# Antibody mutations against a bacterial DUF6810 protein

The target is a bacterial DUF6810 domain-containing protein, possibly just one domain of it.

Target sequence (residues unprefixed below): MRKIITLFVFTILLSSCASEPEFIPIEKITEADKNYTIEDFKEIKFKQATQYDTRDLPGAISAYYGFIKNDQGKPNDYEIRFYESHISAVENGKKYAENISGENGCIKKQCSFFLENLKHRQKISEPSNVAGGAGNGIPIPKYQAYVIYGNFILLCPGYNENEALKSCTIIVKSLS

Starting antibody Fv (heavy chain H: and light chain L:, each numbered sequentially): VH: EVQLVESGGGLVQPGGSLRLSCAASGFTFRDHNMVWVRQAPGKGLEWVAFINFFLGITYYADTMKGRFTISRDNSKNTLYLQMNSLRAEDTAVYYCTRRPVIRSYDGVWGQGTLVTVSS VL: DIQMTQSPSSLSASVGDRVTITCSASSSVHYVYWYQQKPGKSPKPWIYRTSKLHSGVPSRFSGSGSGTDFTLTISSLQPEDFATYYCQHRYRHPLTFGQGTKVEIK

In silico complex, binder last:
Amino acid sequence: MRKIITLFVFTILLSSCASEPEFIPIEKITEADKNYTIEDFKEIKFKQATQYDTRDLPGAISAYYGFIKNDQGKPNDYEIRFYESHISAVENGKKYAENISGENGCIKKQCSFFLENLKHRQKISEPSNVAGGAGNGIPIPKYQAYVIYGNFILLCPGYNENEALKSCTIIVKSLS
Amino acid sequence: EVQLVESGGGLVQPGGSLRLSCAASGFTFRDHNMVWVRQAPGKGLEWVAFINFFLGITYYADTMKGRFTISRDNSKNTLYLQMNSLRAEDTAVYYCTRRPVIRSYDGVWGQGTLVTVSS
Amino acid sequence: DIQMTQSPSSLSASVGDRVTITCSASSSVHYVYWYQQKPGKSPKPWIYRTSKLHSGVPSRFSGSGSGTDFTLTISSLQPEDFATYYCQHRYRHPLTFGQGTKVEIK
Repeated sequence: MRKIITLFVFTILLSSCASEPEFIPIEKITEADKNYTIEDFKEIKFKQATQYDTRDLPGAISAYYGFIKNDQGKPNDYEIRFYESHISAVENGKKYAENISGENGCIKKQCSFFLENLKHRQKISEPSNVAGGAGNGIPIPKYQAYVIYGNFILLCPGYNENEALKSCTIIVKSLS
Repeated sequence: EVQLVESGGGLVQPGGSLRLSCAASGFTFRDHNMVWVRQAPGKGLEWVAFINFFLGITYYADTMKGRFTISRDNSKNTLYLQMNSLRAEDTAVYYCTRRPVIRSYDGVWGQGTLVTVSS
Repeated sequence: DIQMTQSPSSLSASVGDRVTITCSASSSVHYVYWYQQKPGKSPKPWIYRTSKLHSGVPSRFSGSGSGTDFTLTISSLQPEDFATYYCQHRYRHPLTFGQGTKVEIK
């Protein structure tokens, strides 16, 4: 009886540890089948709120902020930066995407490389050390991951990098 | 192993209707865009229709637009093609295939199902 | 719609010959995709993004081109290369195919 219970518990734990292996996120930097434009994103129901001035985004030919509703109807915010080629997106855009995204992304004026509408790239956290949490969260990076796919860089929201990469992956697979 | 199996082909009169099915197995069907392609006897490949996995957005070749409807049922891992107002020129083998997802790679087409439209 | 035109429609060549198939797009498409189809079989993905071989494709196959003009080359034709070859663009819907090139062994 004790050995059977131990084996049964071990089997359950192994099943729990492997419970969500089916979703494989896209690699952060991936070539694509074609060059993309904002019209490709509008075809998957991207709702443009802002087009940015790209003078301070070296190599970028256009950049957009807006949202796409997920399959549950909830809007997720995205920033899309277009380049003339994959090589240009990687060589010119990677540092800028790294600067603003992830847990340690810079969302302050003093360290952000691209300052236009910086608040679009922030969200309010509710840290446990804030008394009661009511009304006074700390600004943190809205975009927890980026991908470079073909000629564009996509900044994706999420609780953490893993969830943000899942969000990016869904969008990129939808375009393909 | 990844498999796509088409069914529902057969003989139908002009003006008739037919629904094709494509049963998918060996991969996570709901995460893939899907395509129908046809080939008339002795002729080349013709792209027919596309369905997006995320929002169900569809595209059709102009000659099928308004007559054919692509759809999917993720709970059954099945792709469909509803064909209405069939014409003799719709006679073809109909293939389903999944859209490449990683590095433009896809090694899987179904075996095809024959649709014959004649009186 | 972007039309894809292949040339020649058919060809005959001997084992060991160099074979070249062309594919022209009615407007610029970035990349083309090649398929091999043997009689009675489904098409097989063969070359992707103009020049990259799918897994299991022999190195005697190559692809090149840009813009509107693309080629598939077989450097030394083998008996198993008897097939019809199709090009396709994926630039925008509809994702049209060329009409095909039938390669016959003399």

All structures and outcomes here are computed predictions, with no laboratory measurement behind them.

## Variant 1

Q: What does L:Y91→F in CDR-L3 do?

A: Predicted binding is about the same, so the starting design remains the running best. Tyrosine hydrogen-bonds to target K34 through its backbone, while phenylalanine rests against K34. The hydroxyl appears dispensable.

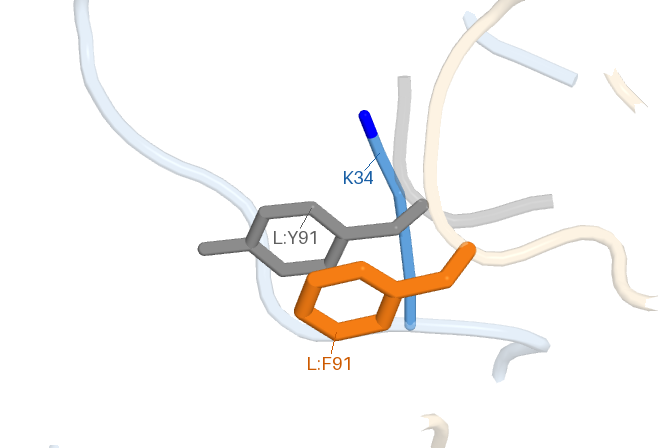
L:Y91→F beside K34, with the old side chain gray, the new one orange and target residues blue. Dashes in these pictures mark polar contacts in a single prediction; some don't hold up in repeat predictions, and the text doesn't count them.

## Variant 2

Q: How does L:H93→R in CDR-L3 fare?

A: It comes out ahead in the prediction and becomes the running best. Histidine has no stable target contact, whereas arginine just reaches E43, L175 and S176. Its length and positive charge plausibly suit acidic E43.

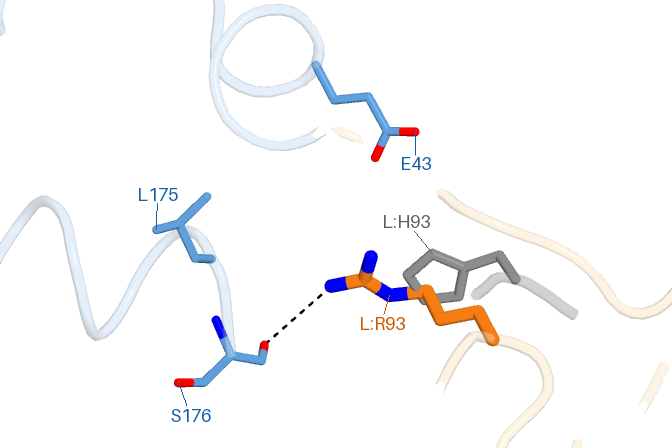
L:H93→R with target E43, L175 and S176.

## Variant 3

Q: What follows from H:G56→Y in CDR-H2?

A: The predicted effect is neutral, and glycine stays. Neither residue holds a target contact. Elsewhere, H:T28 meets P21 without evident benefit.

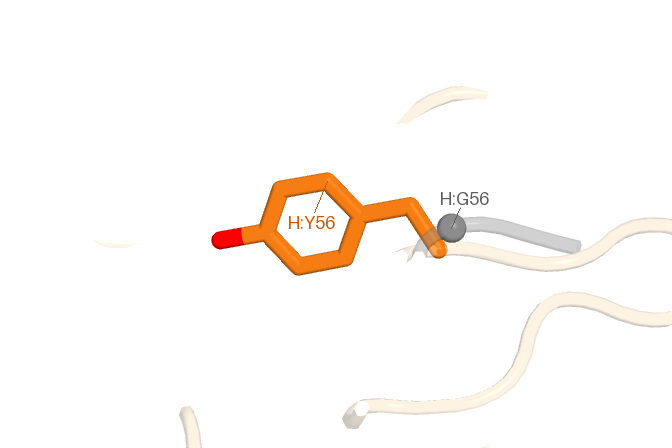
H:G56→Y, with no target residue near enough to draw.

## Variant 4

Q: How does H:F54→K in CDR-H2 compare?

A: It ties in silico and is not kept. Phenylalanine lies against I68, N70, I170 and S174. Lysine retains I170 and forms a salt bridge with D71, which may offset the lost packing.

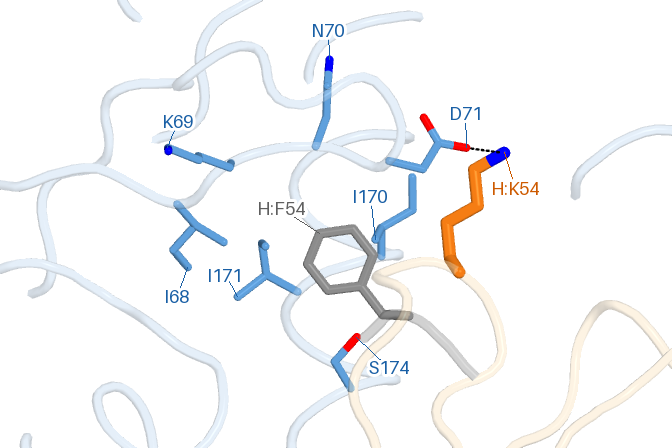
H:F54→K with nearby target residues, including I68, N70, D71 and I170.

## Variant 5

Q: What happens with L:Y91→I?

A: Predicted affinity holds steady, so tyrosine remains. The ring's packing against K34 gives way to a hydrogen bond from isoleucine's backbone. Aromaticity seems optional here.

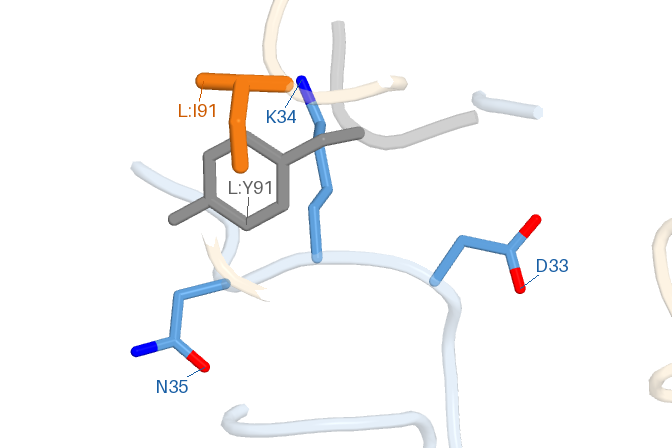
L:Y91→I with target D33, K34 and N35.

## Variant 6

Q: What is the effect of L:R90→Y in CDR-L3?

A: Predicted binding is stronger, making this the running best. Both residues press against D33, so the contacts do not explain the gain. Arginine forms no salt bridge there, and a rigid ring may simply fit better.

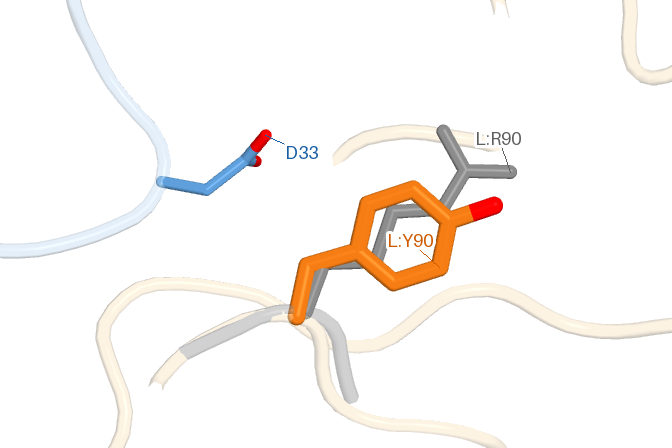
L:R90→Y beside target D33.

## Variant 7

Q: How does H:R103→H in CDR-H3 perform?

A: It draws level in the prediction and is set aside. Arginine only grazes the loop from I24 to E27, while histidine settles against I24. Elsewhere, L:R49 loses its salt bridge to E31, and the changes may cancel.

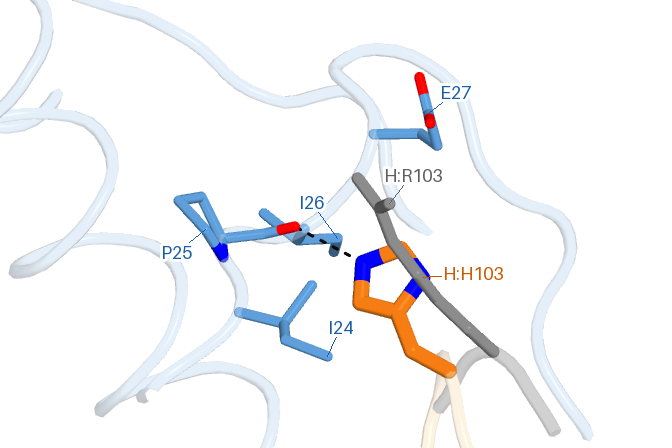
H:R103→H with target I24, P25, I26 and E27.

## Variant 8

Q: What does L:Y90→N do?

A: Predicted affinity decreases, so tyrosine stays. The ring sits against D33, whereas the shorter asparagine only brushes D33 and K34. Hydrogen bonds from H:D31 to K173, H:Y59 to E43 and L:H30 to A32 also disappear. Bulk here may help seat both chains.

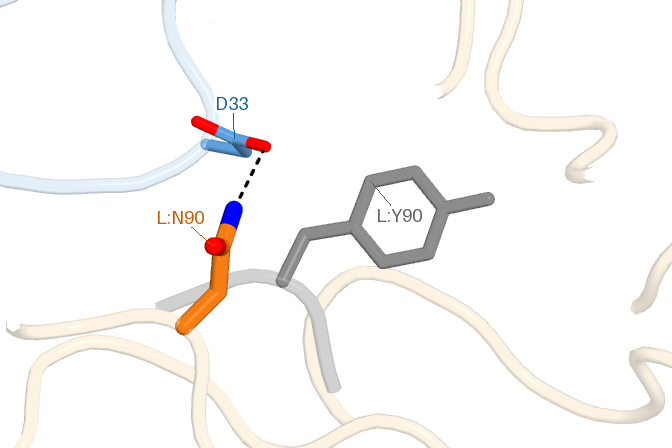
L:Y90→N beside target D33.

## Variant 9

Q: How does H:I57→V in CDR-H2 fare?

A: It underperforms in silico and is dropped. Isoleucine packs against I44, but valine, a carbon shorter, merely skims E43 and K45. This nonpolar contact seems to need the extra reach.

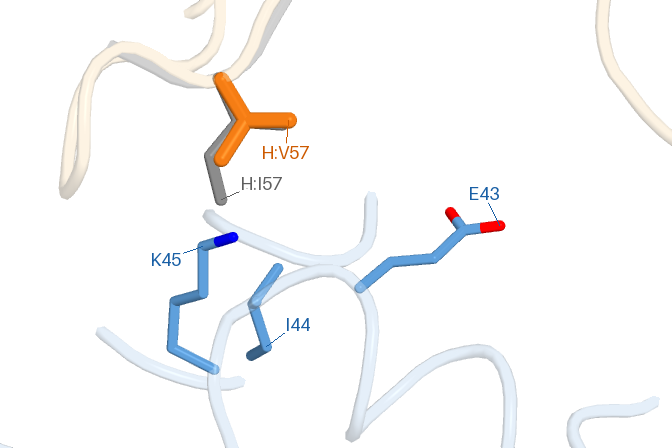
H:I57→V with target E43, I44 and K45.

## Variant 10

Q: What comes of H:D31→N/H:F53→R/L:R49→E, in CDR-H1, CDR-H2 and CDR-L2 respectively?

A: The predicted effect is strongly negative, and none is kept. Beforehand, the H:D31 backbone hydrogen-bonds to K173, H:F53 lies against I170, K173 and S174, and L:R49 forms salt bridges with E31 and D33.

The variant cannot be placed reliably on the target, so its contacts are unknown. Arginine near K173 and glutamate near E31 and D33 could each cause repulsion, but no single mutation can be blamed.

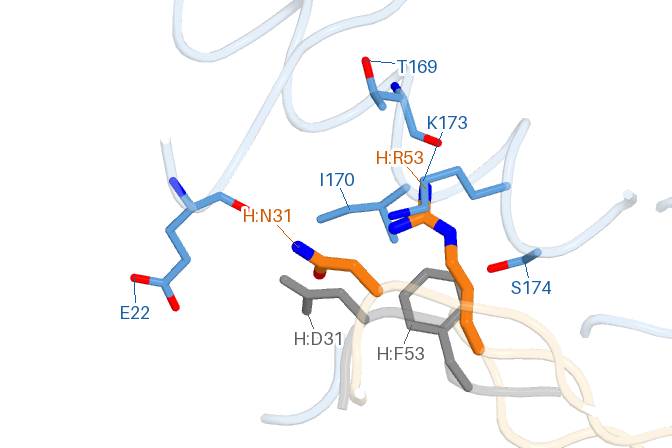
H:D31→N/H:F53→R laid onto the earlier design's pose, with target residues including I170, K173 and S174.

## Variant 11

Q: What follows from H:P100→N in CDR-H3?

A: It outperforms the running best in silico and replaces it. Proline has no lasting target contact, and asparagine only grazes K173. However, neighboring H:V101 gains packing and a backbone hydrogen bond with Y149, and L:R93 hydrogen-bonds to S176, although L:R49 loses its salt bridge to E31. Removing proline's backbone constraint may let the loop settle better.

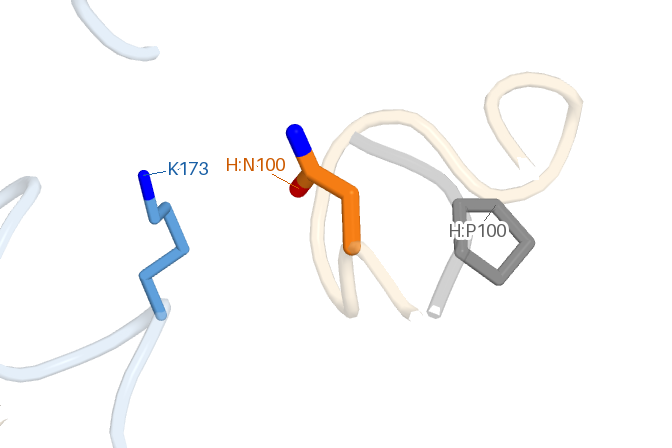
H:P100→N near target K173, with the old binder laid onto the new pose.

## Variant 12

Q: What does H:G56→Y do on the current running best?

A: Predicted binding is essentially unchanged, and glycine is retained. Again, neither residue engages the target, which probably explains the tolerance.

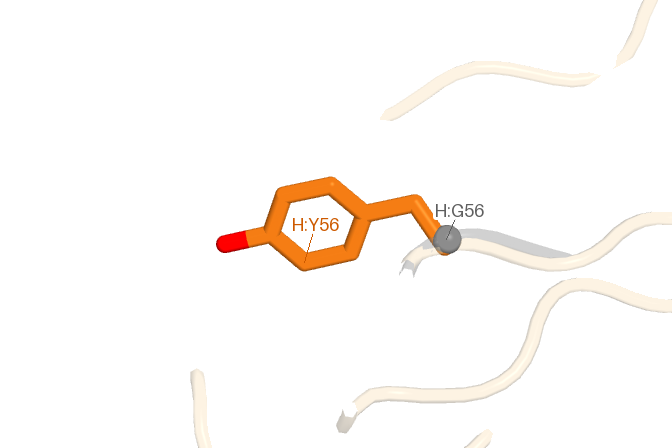
H:G56→Y, with no target residue within drawing range.

## Variant 13

Q: How does H:R103→Q compare?

A: The predicted effect is negligible, so arginine stays. It now rests on I24, while glutamine makes no stable contact. Neither that packing nor the charge appears essential.

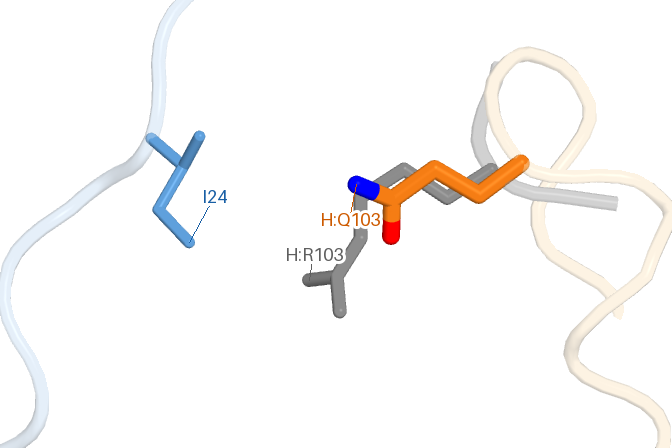
H:R103→Q near target I24.

## Variant 14

Q: What happens with H:F54→R?

A: It comes out even in the prediction and is not adopted. Phenylalanine contacts I68, N70, I170, I171 and S174. Arginine keeps S174 and hydrogen-bonds to the K69 backbone. As with lysine, a polar interaction may compensate for lost packing.

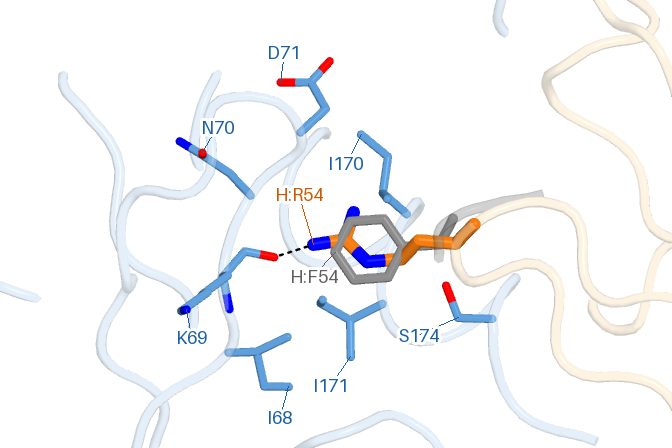
H:F54→R with target residues including K69, I170, I171 and S174.

## Variant 15

Q: What is the effect of H:D106→Y in CDR-H3?

A: Predicted binding is weaker, and aspartate remains. Neither residue has a stable target contact, so the contacts offer no explanation. Aspartate may support the loop's shape.

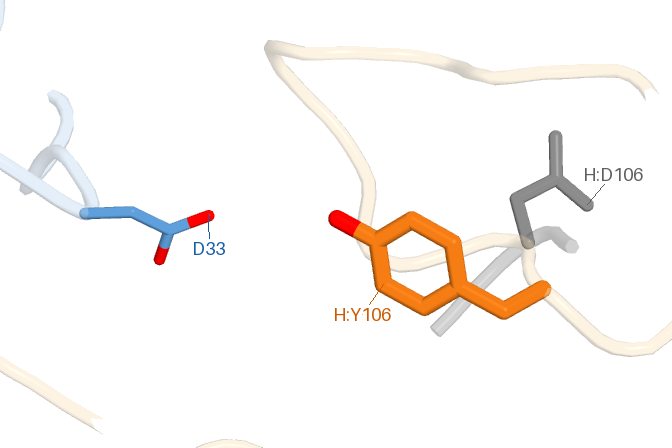
H:D106→Y with target D33, the old binder laid onto the new pose.

## Variant 16

Q: How does H:G56→Y/H:R103→Q/H:G107→Q, spanning CDR-H2 and CDR-H3, fare?

A: Predicted affinity increases, and all three are carried forward. Positions H:56 and H:107 lack steady target contacts before and after, H:103 loosens its contact with I24, and H:V101 stops packing on Y149. None of this explains the gain. The first two mutations are each neutral alone, which suggests H:G107→Q or a joint effect, but no variant separates these possibilities.

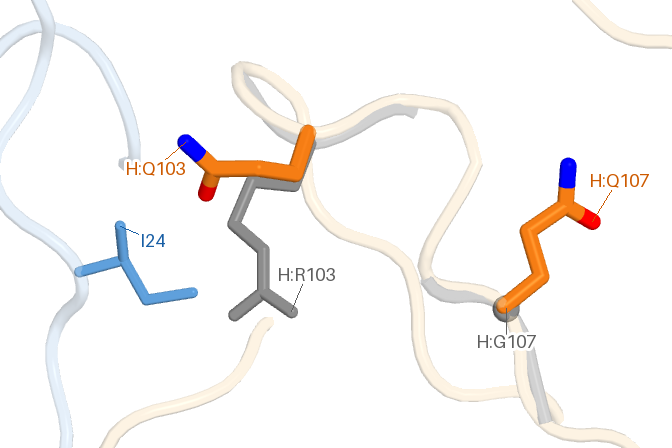
H:R103→Q/H:G107→Q with target I24.

## What this target wants

The overall best is variant 16, carrying L:R90→Y/L:H93→R/H:G56→Y/H:P100→N/H:R103→Q/H:G107→Q. It comes out far ahead of the start in the prediction, with a confidently modelled interface.

Final sequence: VH: EVQLVESGGGLVQPGGSLRLSCAASGFTFRDHNMVWVRQAPGKGLEWVAFINFFLYITYYADTMKGRFTISRDNSKNTLYLQMNSLRAEDTAVYYCTRRNVIQSYDQVWGQGTLVTVSS VL: DIQMTQSPSSLSASVGDRVTITCSASSSVHYVYWYQQKPGKSPKPWIYRTSKLHSGVPSRFSGSGSGTDFTLTISSLQPEDFATYYCQHYYRRPLTFGQGTKVEIK

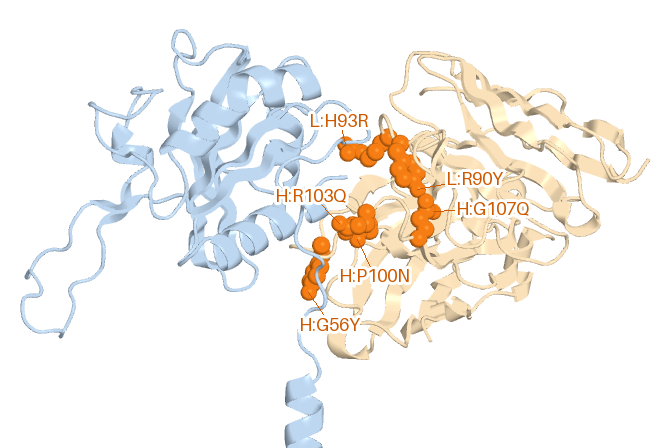
The final complex, with the target pale blue, the binder pale orange and side chains that differ from the start as orange spheres.

Around target E31 to N35, the predictions favor a large ring at L:90, where tyrosine beats both arginine and asparagine. L:H30, L:Y31 and L:Y33 add packing and hydrogen bonds, and L:R49 supplies a positive partner for D33, though none is tested alone. Arginine is favored over histidine at L:93, where it ultimately forms a salt bridge with E43 and a hydrogen bond with S176, despite nearby K34.

Along the target's C-terminal helix, the modelled interface rests on H:F53, H:F54 and H:I102 for packing, and on H:D31, H:N33 and H:N52 for hydrogen bonds. H:54 also accepts a long basic side chain. Near I44 and K45, the predictions favor isoleucine's reach at H:57, with H:Y59 bonding to E43. They prefer asparagine to proline at H:100, beside H:V101's backbone bond to Y149. L:91, H:56 and H:103 tolerate every substitution tried singly.

The predictions argue against shortening L:90 or H:57, placing tyrosine at H:106, and combining H:D31→N/H:F53→R/L:R49→E.